Fitting an antibody to a cyanobacterial RNase H domain protein

A surface that mixes hydroxyls, amides and carboxylates with scattered hydrophobic side chains poses a chemical problem: its polar groups are already well served by water, and a binder must compensate for the water it displaces. Such is the site considered here, on an RNase H type-1 domain-containing protein from Cyanobacteriota. The binder is an antibody Fv, made of VH and VL.

The target sequence, which may be one domain of the protein: MIFNDLPGAEVVLPGLSDLQSGESNTIGALLIAIAATRLTEAGLDIQKYHLVSEPELTLYARLQDERQDAYPHYNALLNRLNSFCNALELNYKYKPSNNALEPGDTYYGKKYNA

The starting design: VH: QVQLQESGPGLVKPSETLSLTCTVSGFSNIVYSWHWVRQAPGKGLEWLGVILVGLRTHYNTPFTSRLTISVDTSKNQFSLKLSSVTAADTAVYYCARATYTPFQHWGQGTLVTVSS VL: EIVLTQSPDFQSVTPKEKVTITCRASQSVGNYLHWYQQKPDQSPKLLIKHASTLESGIPSRFSGSGSGTDFTLTINSLEAEDAATYYCQQFRNKIATFGQGTKLEIK

Residues are numbered sequentially along each chain, not by an antibody convention. All structures and binding effects here are computed, and it would take experiments to confirm them.

How should the VH Phe27 to Lys mutant rank against the starting design? Above it, in predicted binding. In CDR-H1, the phenylalanine rests against target Lys110, whereas the lysine just reaches target Glu102. The Fv shifts, so that VH Ile30 replaces VH Val31 against target Phe3 and VL Phe91 meets target Gln20. A positive charge near a carboxylate may help, though so light a contact is hardly a full explanation. The mutation is carried forward.

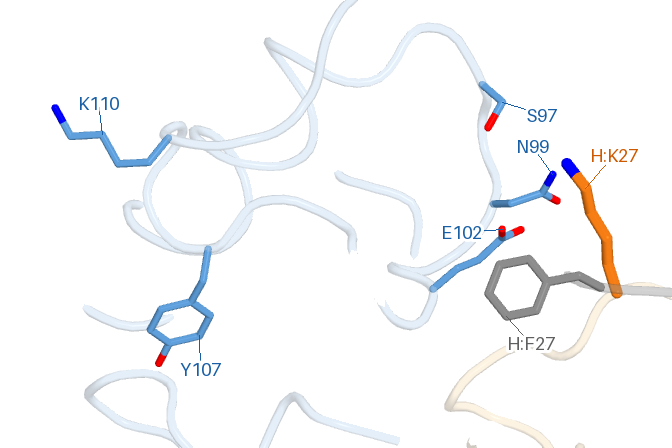
VH Phe27 to Lys near target Glu102, Tyr107 and Lys110, with the old side chain in gray, the new one in orange and target residues in blue. Dashes in these pictures mark polar contacts in a single prediction; the discussion ignores those that don't recur across predictions.

Which way does predicted affinity move with VL Arg92 to Asn? Downward from the best design so far. This CDR-L3 arginine forms a salt bridge with target Glu23, while the shorter, neutral asparagine only brushes target Ser21, Gly22 and Glu23. The lost charge pair is a likely cost, and a new one between VH Arg56 and target Asp18 in the shifted pose apparently does not repay it. Arginine stays.

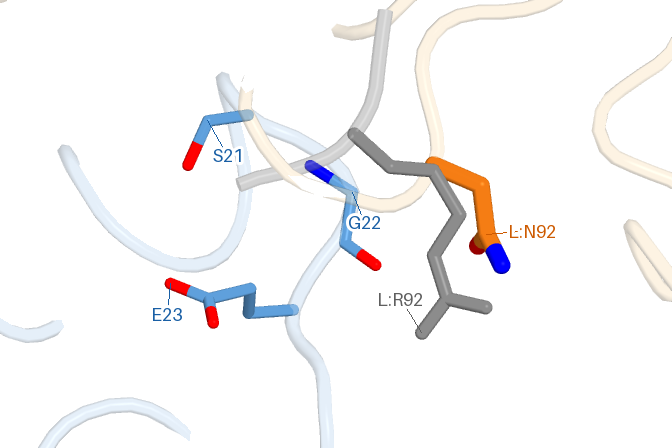
VL Arg92 to Asn, beside target Ser21, Gly22 and Glu23.

How does VH Gly54 to Arg look for binding? Poor; it is expected to weaken. The glycine, in CDR-H2, makes a backbone hydrogen bond to target Asn4. Arginine instead lies against target Leu13, and as the Fv moves, VL Tyr32 loses its hydrogen bond to target His50. A long, positive side chain may be hard to accommodate here without disturbing other loops. The mutant is dropped.

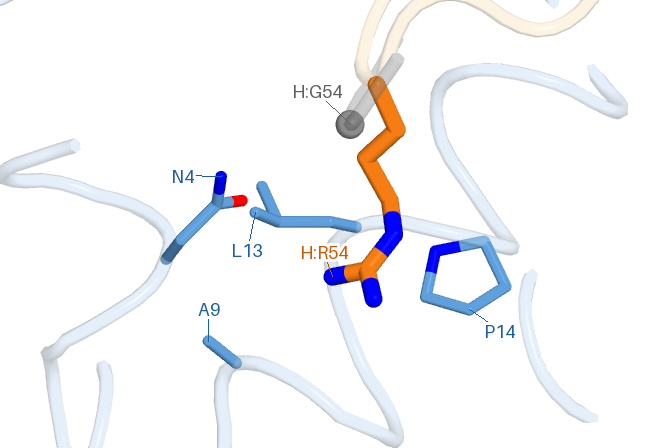
VH Gly54 to Arg, with target Asn4, Ala9, Leu13 and Pro14.

Where does VH Lys27 to His rank against the best design so far? Below it, by prediction. The lysine's glancing contact with target Glu102 disappears, and histidine finds no lasting partner. VH Tyr100 also slips away from target His50. Histidine is shorter and mostly uncharged, so the result fits the idea that reach and positive charge give lysine its advantage over both rings. Lysine is retained.

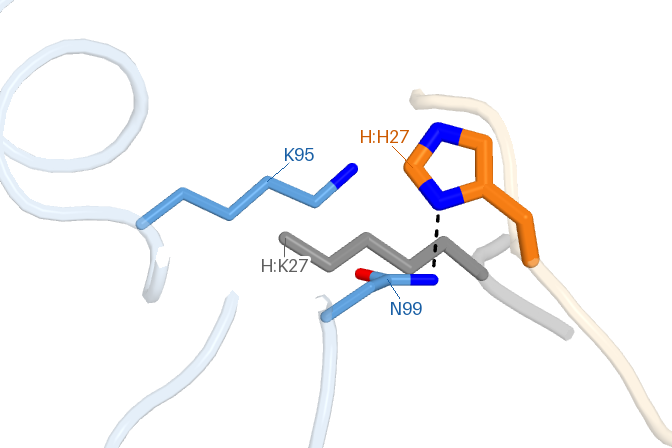
VH Lys27 to His near target Lys95 and Asn99, with the old binder laid onto the new pose.

In which direction does VL Tyr32 to Gln take the computed affinity? Down. This CDR-L1 tyrosine lies against target Gly22, Tyr49 and His50 and hydrogen bonds to that histidine. Glutamine keeps only a faint touch on target His50, and the backbone hydrogen bond between VL Asn93 and target Ser21 is lost too. A flexible amide seems a poor substitute for a broad ring, and tyrosine remains.

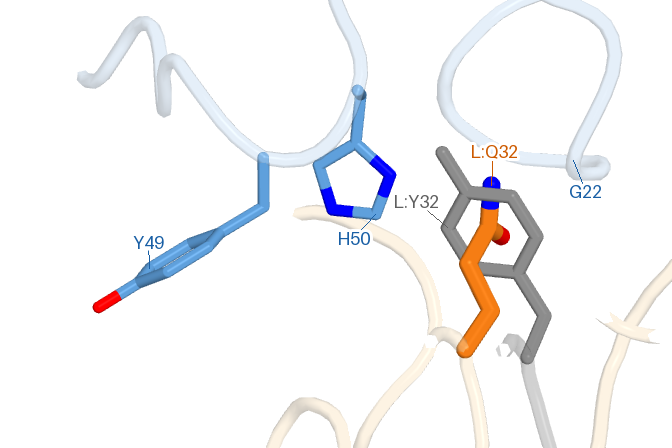
VL Tyr32 to Gln, facing target Gly22, Tyr49 and His50.

What is the outlook for the same mutation on the other chain, VH Tyr32 to Gln? Unfavorable: modelled binding deteriorates. Either residue at this CDR-H1 position hydrogen bonds to target Gln20 through its backbone, so the direct contact does not explain the result. The pose does move, taking VL Lys94 away from target Ser17 and breaking its salt bridge with target Asp18. The ring may help indirectly by supporting the loop, and it is kept.

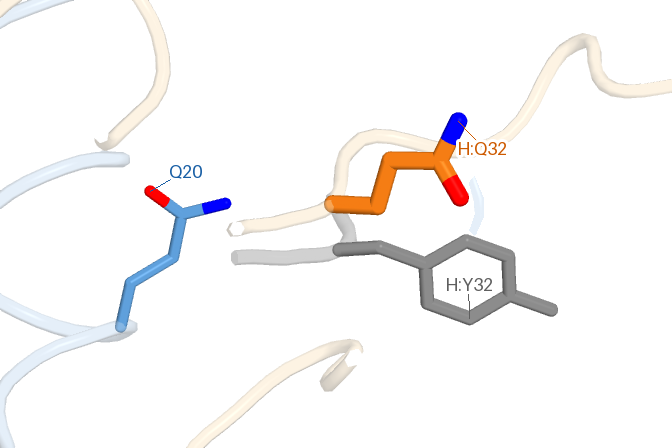
VH Tyr32 to Gln, next to target Gln20.

How does VL Tyr32 to His compare with the best design so far? It ranks lower in predicted binding. Histidine still sits against target His50, but lacks the tyrosine's hydrogen bond to it and its contacts with target Gly22 and Tyr49. VL Asn93 again loses its backbone bond to target Ser21. Together with the glutamine mutant, this suggests that the position benefits from tyrosine's larger ring, its hydroxyl or both. The mutation is set aside.

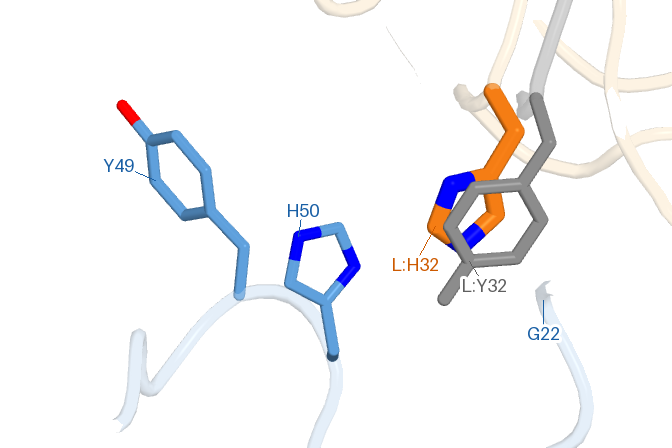
VL Tyr32 to His, with target Gly22, Tyr49 and His50.

Where does affinity go with VH Val31 to Tyr? Nowhere much; the prediction stays about level. This CDR-H1 position keeps its backbone hydrogen bond to target Gln20, and the new ring adds contact with target Phe3 and Leu44. Meanwhile VL Phe91 leaves target Gln20, and VH Arg56 replaces VL Lys94 as the partner of target Asp18. Gains and losses plausibly cancel, a reminder that more local contact need not improve the whole interface. Valine stays.

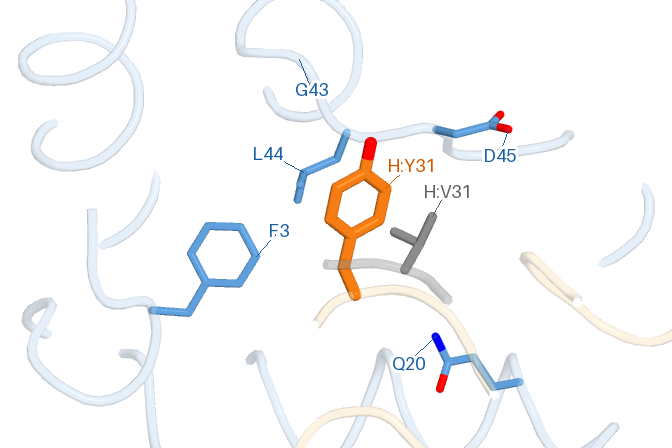
VH Val31 to Tyr, among target Phe3, Gln20, Leu44 and Asp45.

How does binding fare with VH Ser33 to Asp? Very poorly, with a large predicted loss. The serine, in CDR-H1, only grazes target Gln20. The mutant cannot be placed reliably on the target, so there are no new contacts to read. One possibility is that the space beside that glutamine cannot take a larger, charged group. The mutation is rejected.

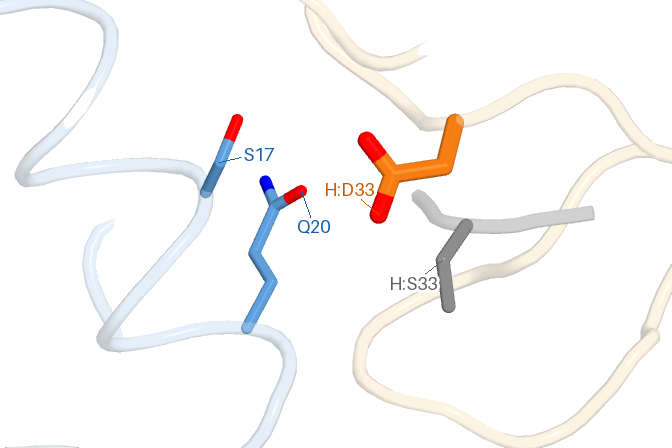
VH Ser33 to Asp, near target Ser17 and Gln20.

Where should the neutral mutation VH Ser33 to Gln rank? Far below the best design so far, as computed. Serine's light contact with target Gln20 again gives way to a complex with no dependable arrangement. Since glutamine is uncharged, negative charge alone cannot account for both results, and size becomes the likelier cause. Serine is kept.

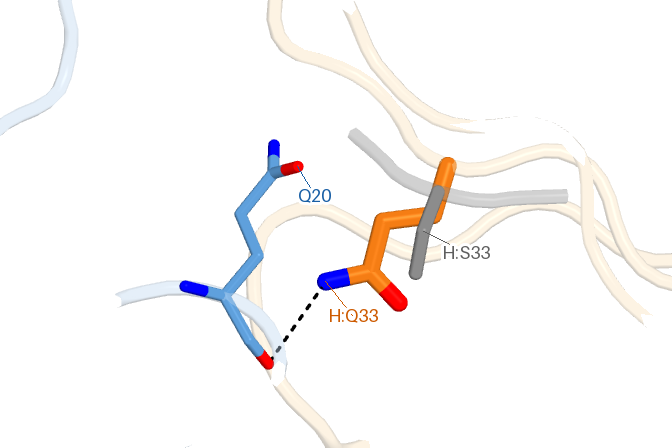
VH Ser33 to Gln, beside target Gln20.

Which way does VH Ser33 to Arg move the expected affinity? Steeply downward. A long, positive side chain replaces the small hydroxyl beside target Gln20, and no trustworthy binding geometry emerges. Neither sign of charge is tolerated, which is consistent with a shortage of room. This mutant is also discarded.

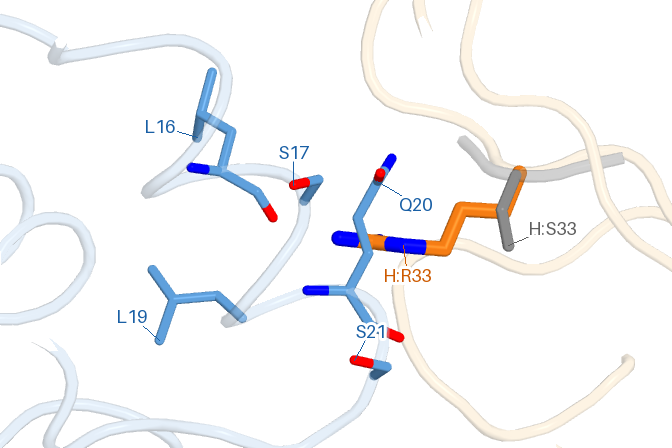
VH Ser33 to Arg, laid onto the earlier design's pose, with target Leu16, Ser17, Leu19, Gln20 and Ser21.

What are the prospects for VH Ser33 to Phe? Very poor; predicted binding falls sharply. The pose is uncertain once more, so nothing shows what the ring does in place of serine's touch on target Gln20. Acidic, neutral, basic and aromatic replacements have all been larger than serine, suggesting a tight space, although a need for the hydroxyl itself is not excluded. Serine remains.

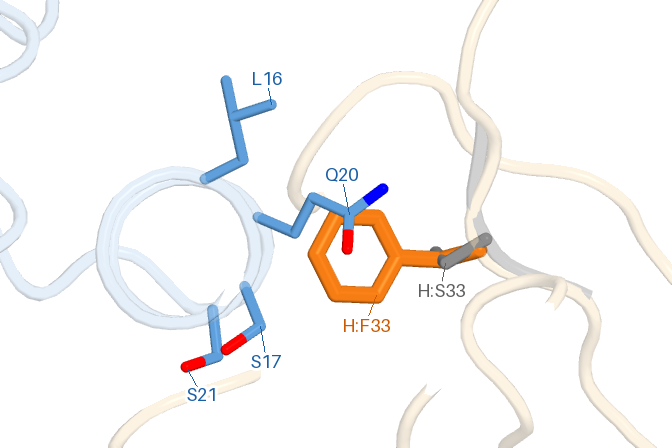
VH Ser33 to Phe, laid onto the earlier design's pose, with target Leu16, Ser17, Gln20 and Ser21.

How does VH Tyr100 to Ile stand against the best design so far? Far beneath it in modelled binding. This CDR-H3 tyrosine nestles against target Leu19, Gln47 and His50 and hydrogen bonds to the backbone of target Asp45. With isoleucine, the Fv has no reliable placement. A shorter, branched side chain without a hydroxyl probably cannot provide the same combination of broad contact and polar anchoring. Tyrosine is retained.

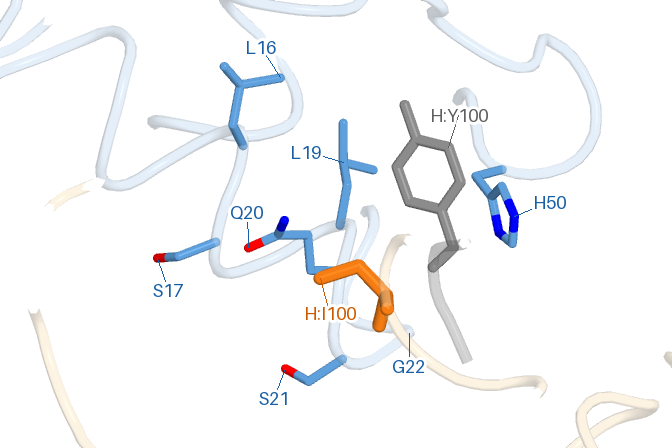
VH Tyr100 to Ile, laid onto the earlier design's pose, with target residues including Leu19, Gln20 and His50.

In which direction does affinity move with VH Thr99 to Phe? Strongly upward, by prediction. The threonine, also in CDR-H3, scarcely reaches target Gln47, whereas phenylalanine lies against both target Asp45 and Gln47. Polar residues have carbon stems and flat end groups that a ring can cover, so it may be filling unused space. In the adjusted pose, VH Asn29 hydrogen bonds to target Asp45, VH Tyr100 trades target His50 for Ile46, and VL Tyr32 moves its hydrogen bond from target His50 to Ser24. The mutation joins VH Lys27 in the best design so far.

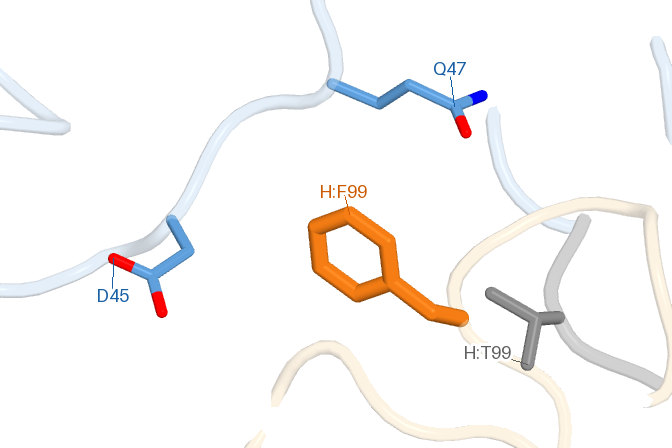
VH Thr99 to Phe, beside target Asp45 and Gln47.

How does VH Gly54 to Asp look on this background? Promising: computed binding improves. In the current pose the glycine has no steady partner. Aspartate rests against target Leu13 and Ser17, and hydrogen bonds to that serine through both backbone and side chain. Nearby, VH Leu52 gains contact with target Ser21, although VH Asn29 gives up its bond to target Asp45. Arginine also reached target Leu13, on an earlier background, so the benefit more likely comes from a short hydrogen bond acceptor than from added bulk. The mutation is kept.

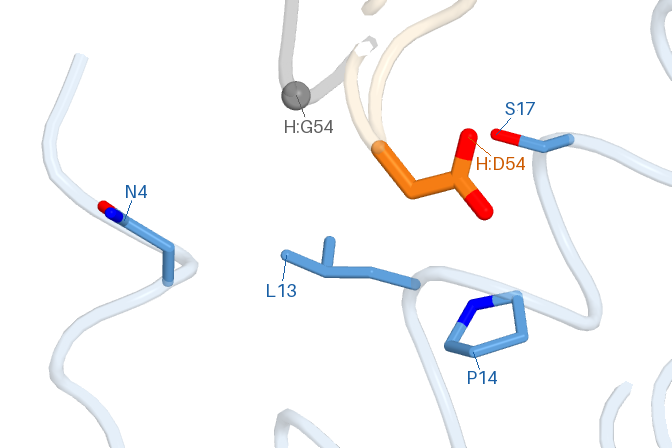
VH Gly54 to Asp, with target Asn4, Leu13, Pro14 and Ser17.

The best design overall combines VH Phe27 to Lys, VH Thr99 to Phe and VH Gly54 to Asp. It is predicted to bind far better than the starting design, and its interface is modelled with confidence.

Its sequence: VH: QVQLQESGPGLVKPSETLSLTCTVSGKSNIVYSWHWVRQAPGKGLEWLGVILVDLRTHYNTPFTSRLTISVDTSKNQFSLKLSSVTAADTAVYYCARAFYTPFQHWGQGTLVTVSS VL: EIVLTQSPDFQSVTPKEKVTITCRASQSVGNYLHWYQQKPDQSPKLLIKHASTLESGIPSRFSGSGSGTDFTLTINSLEAEDAATYYCQQFRNKIATFGQGTKLEIK

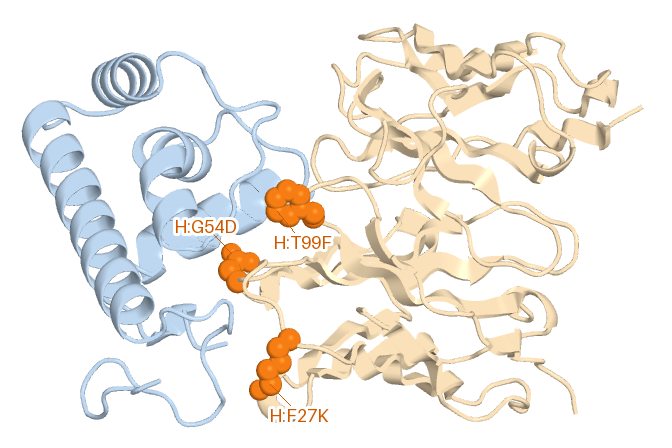
The whole final complex, with the target in pale blue, the binder in pale orange and the side chains that differ from the start as orange spheres.

What, then, does this target want? Along its helix from Leu13 to Ser21, the predictions favor a close approach with backbone hydrogen bonds, supplied by VH Tyr32 and Val53 and by VL Asn93 and Lys94. They favor a small serine at VH 33 beside target Gln20, and a short acceptor, aspartate, at VH 54 beside target Ser17. Along the target loop from Asp45 to His50, they favor aromatic rings: phenylalanine at VH 99 and tyrosine at VH 100 and VL 32. Long, positive side chains are preferred at VH 27, near target Glu102, and at VL 92, which pairs with target Glu23 in an earlier pose. VH Arg56 forms a salt bridge with target Asp18 in the final model.

The predictions argue most strongly against enlarging VH Ser33 or trading VH Tyr100 for isoleucine. They also disfavor arginine at VH 54, smaller polar replacements for either chain's Tyr32, and removing the positive charge at VH 27 or VL 92, while a larger ring at VH 31 brings no expected gain.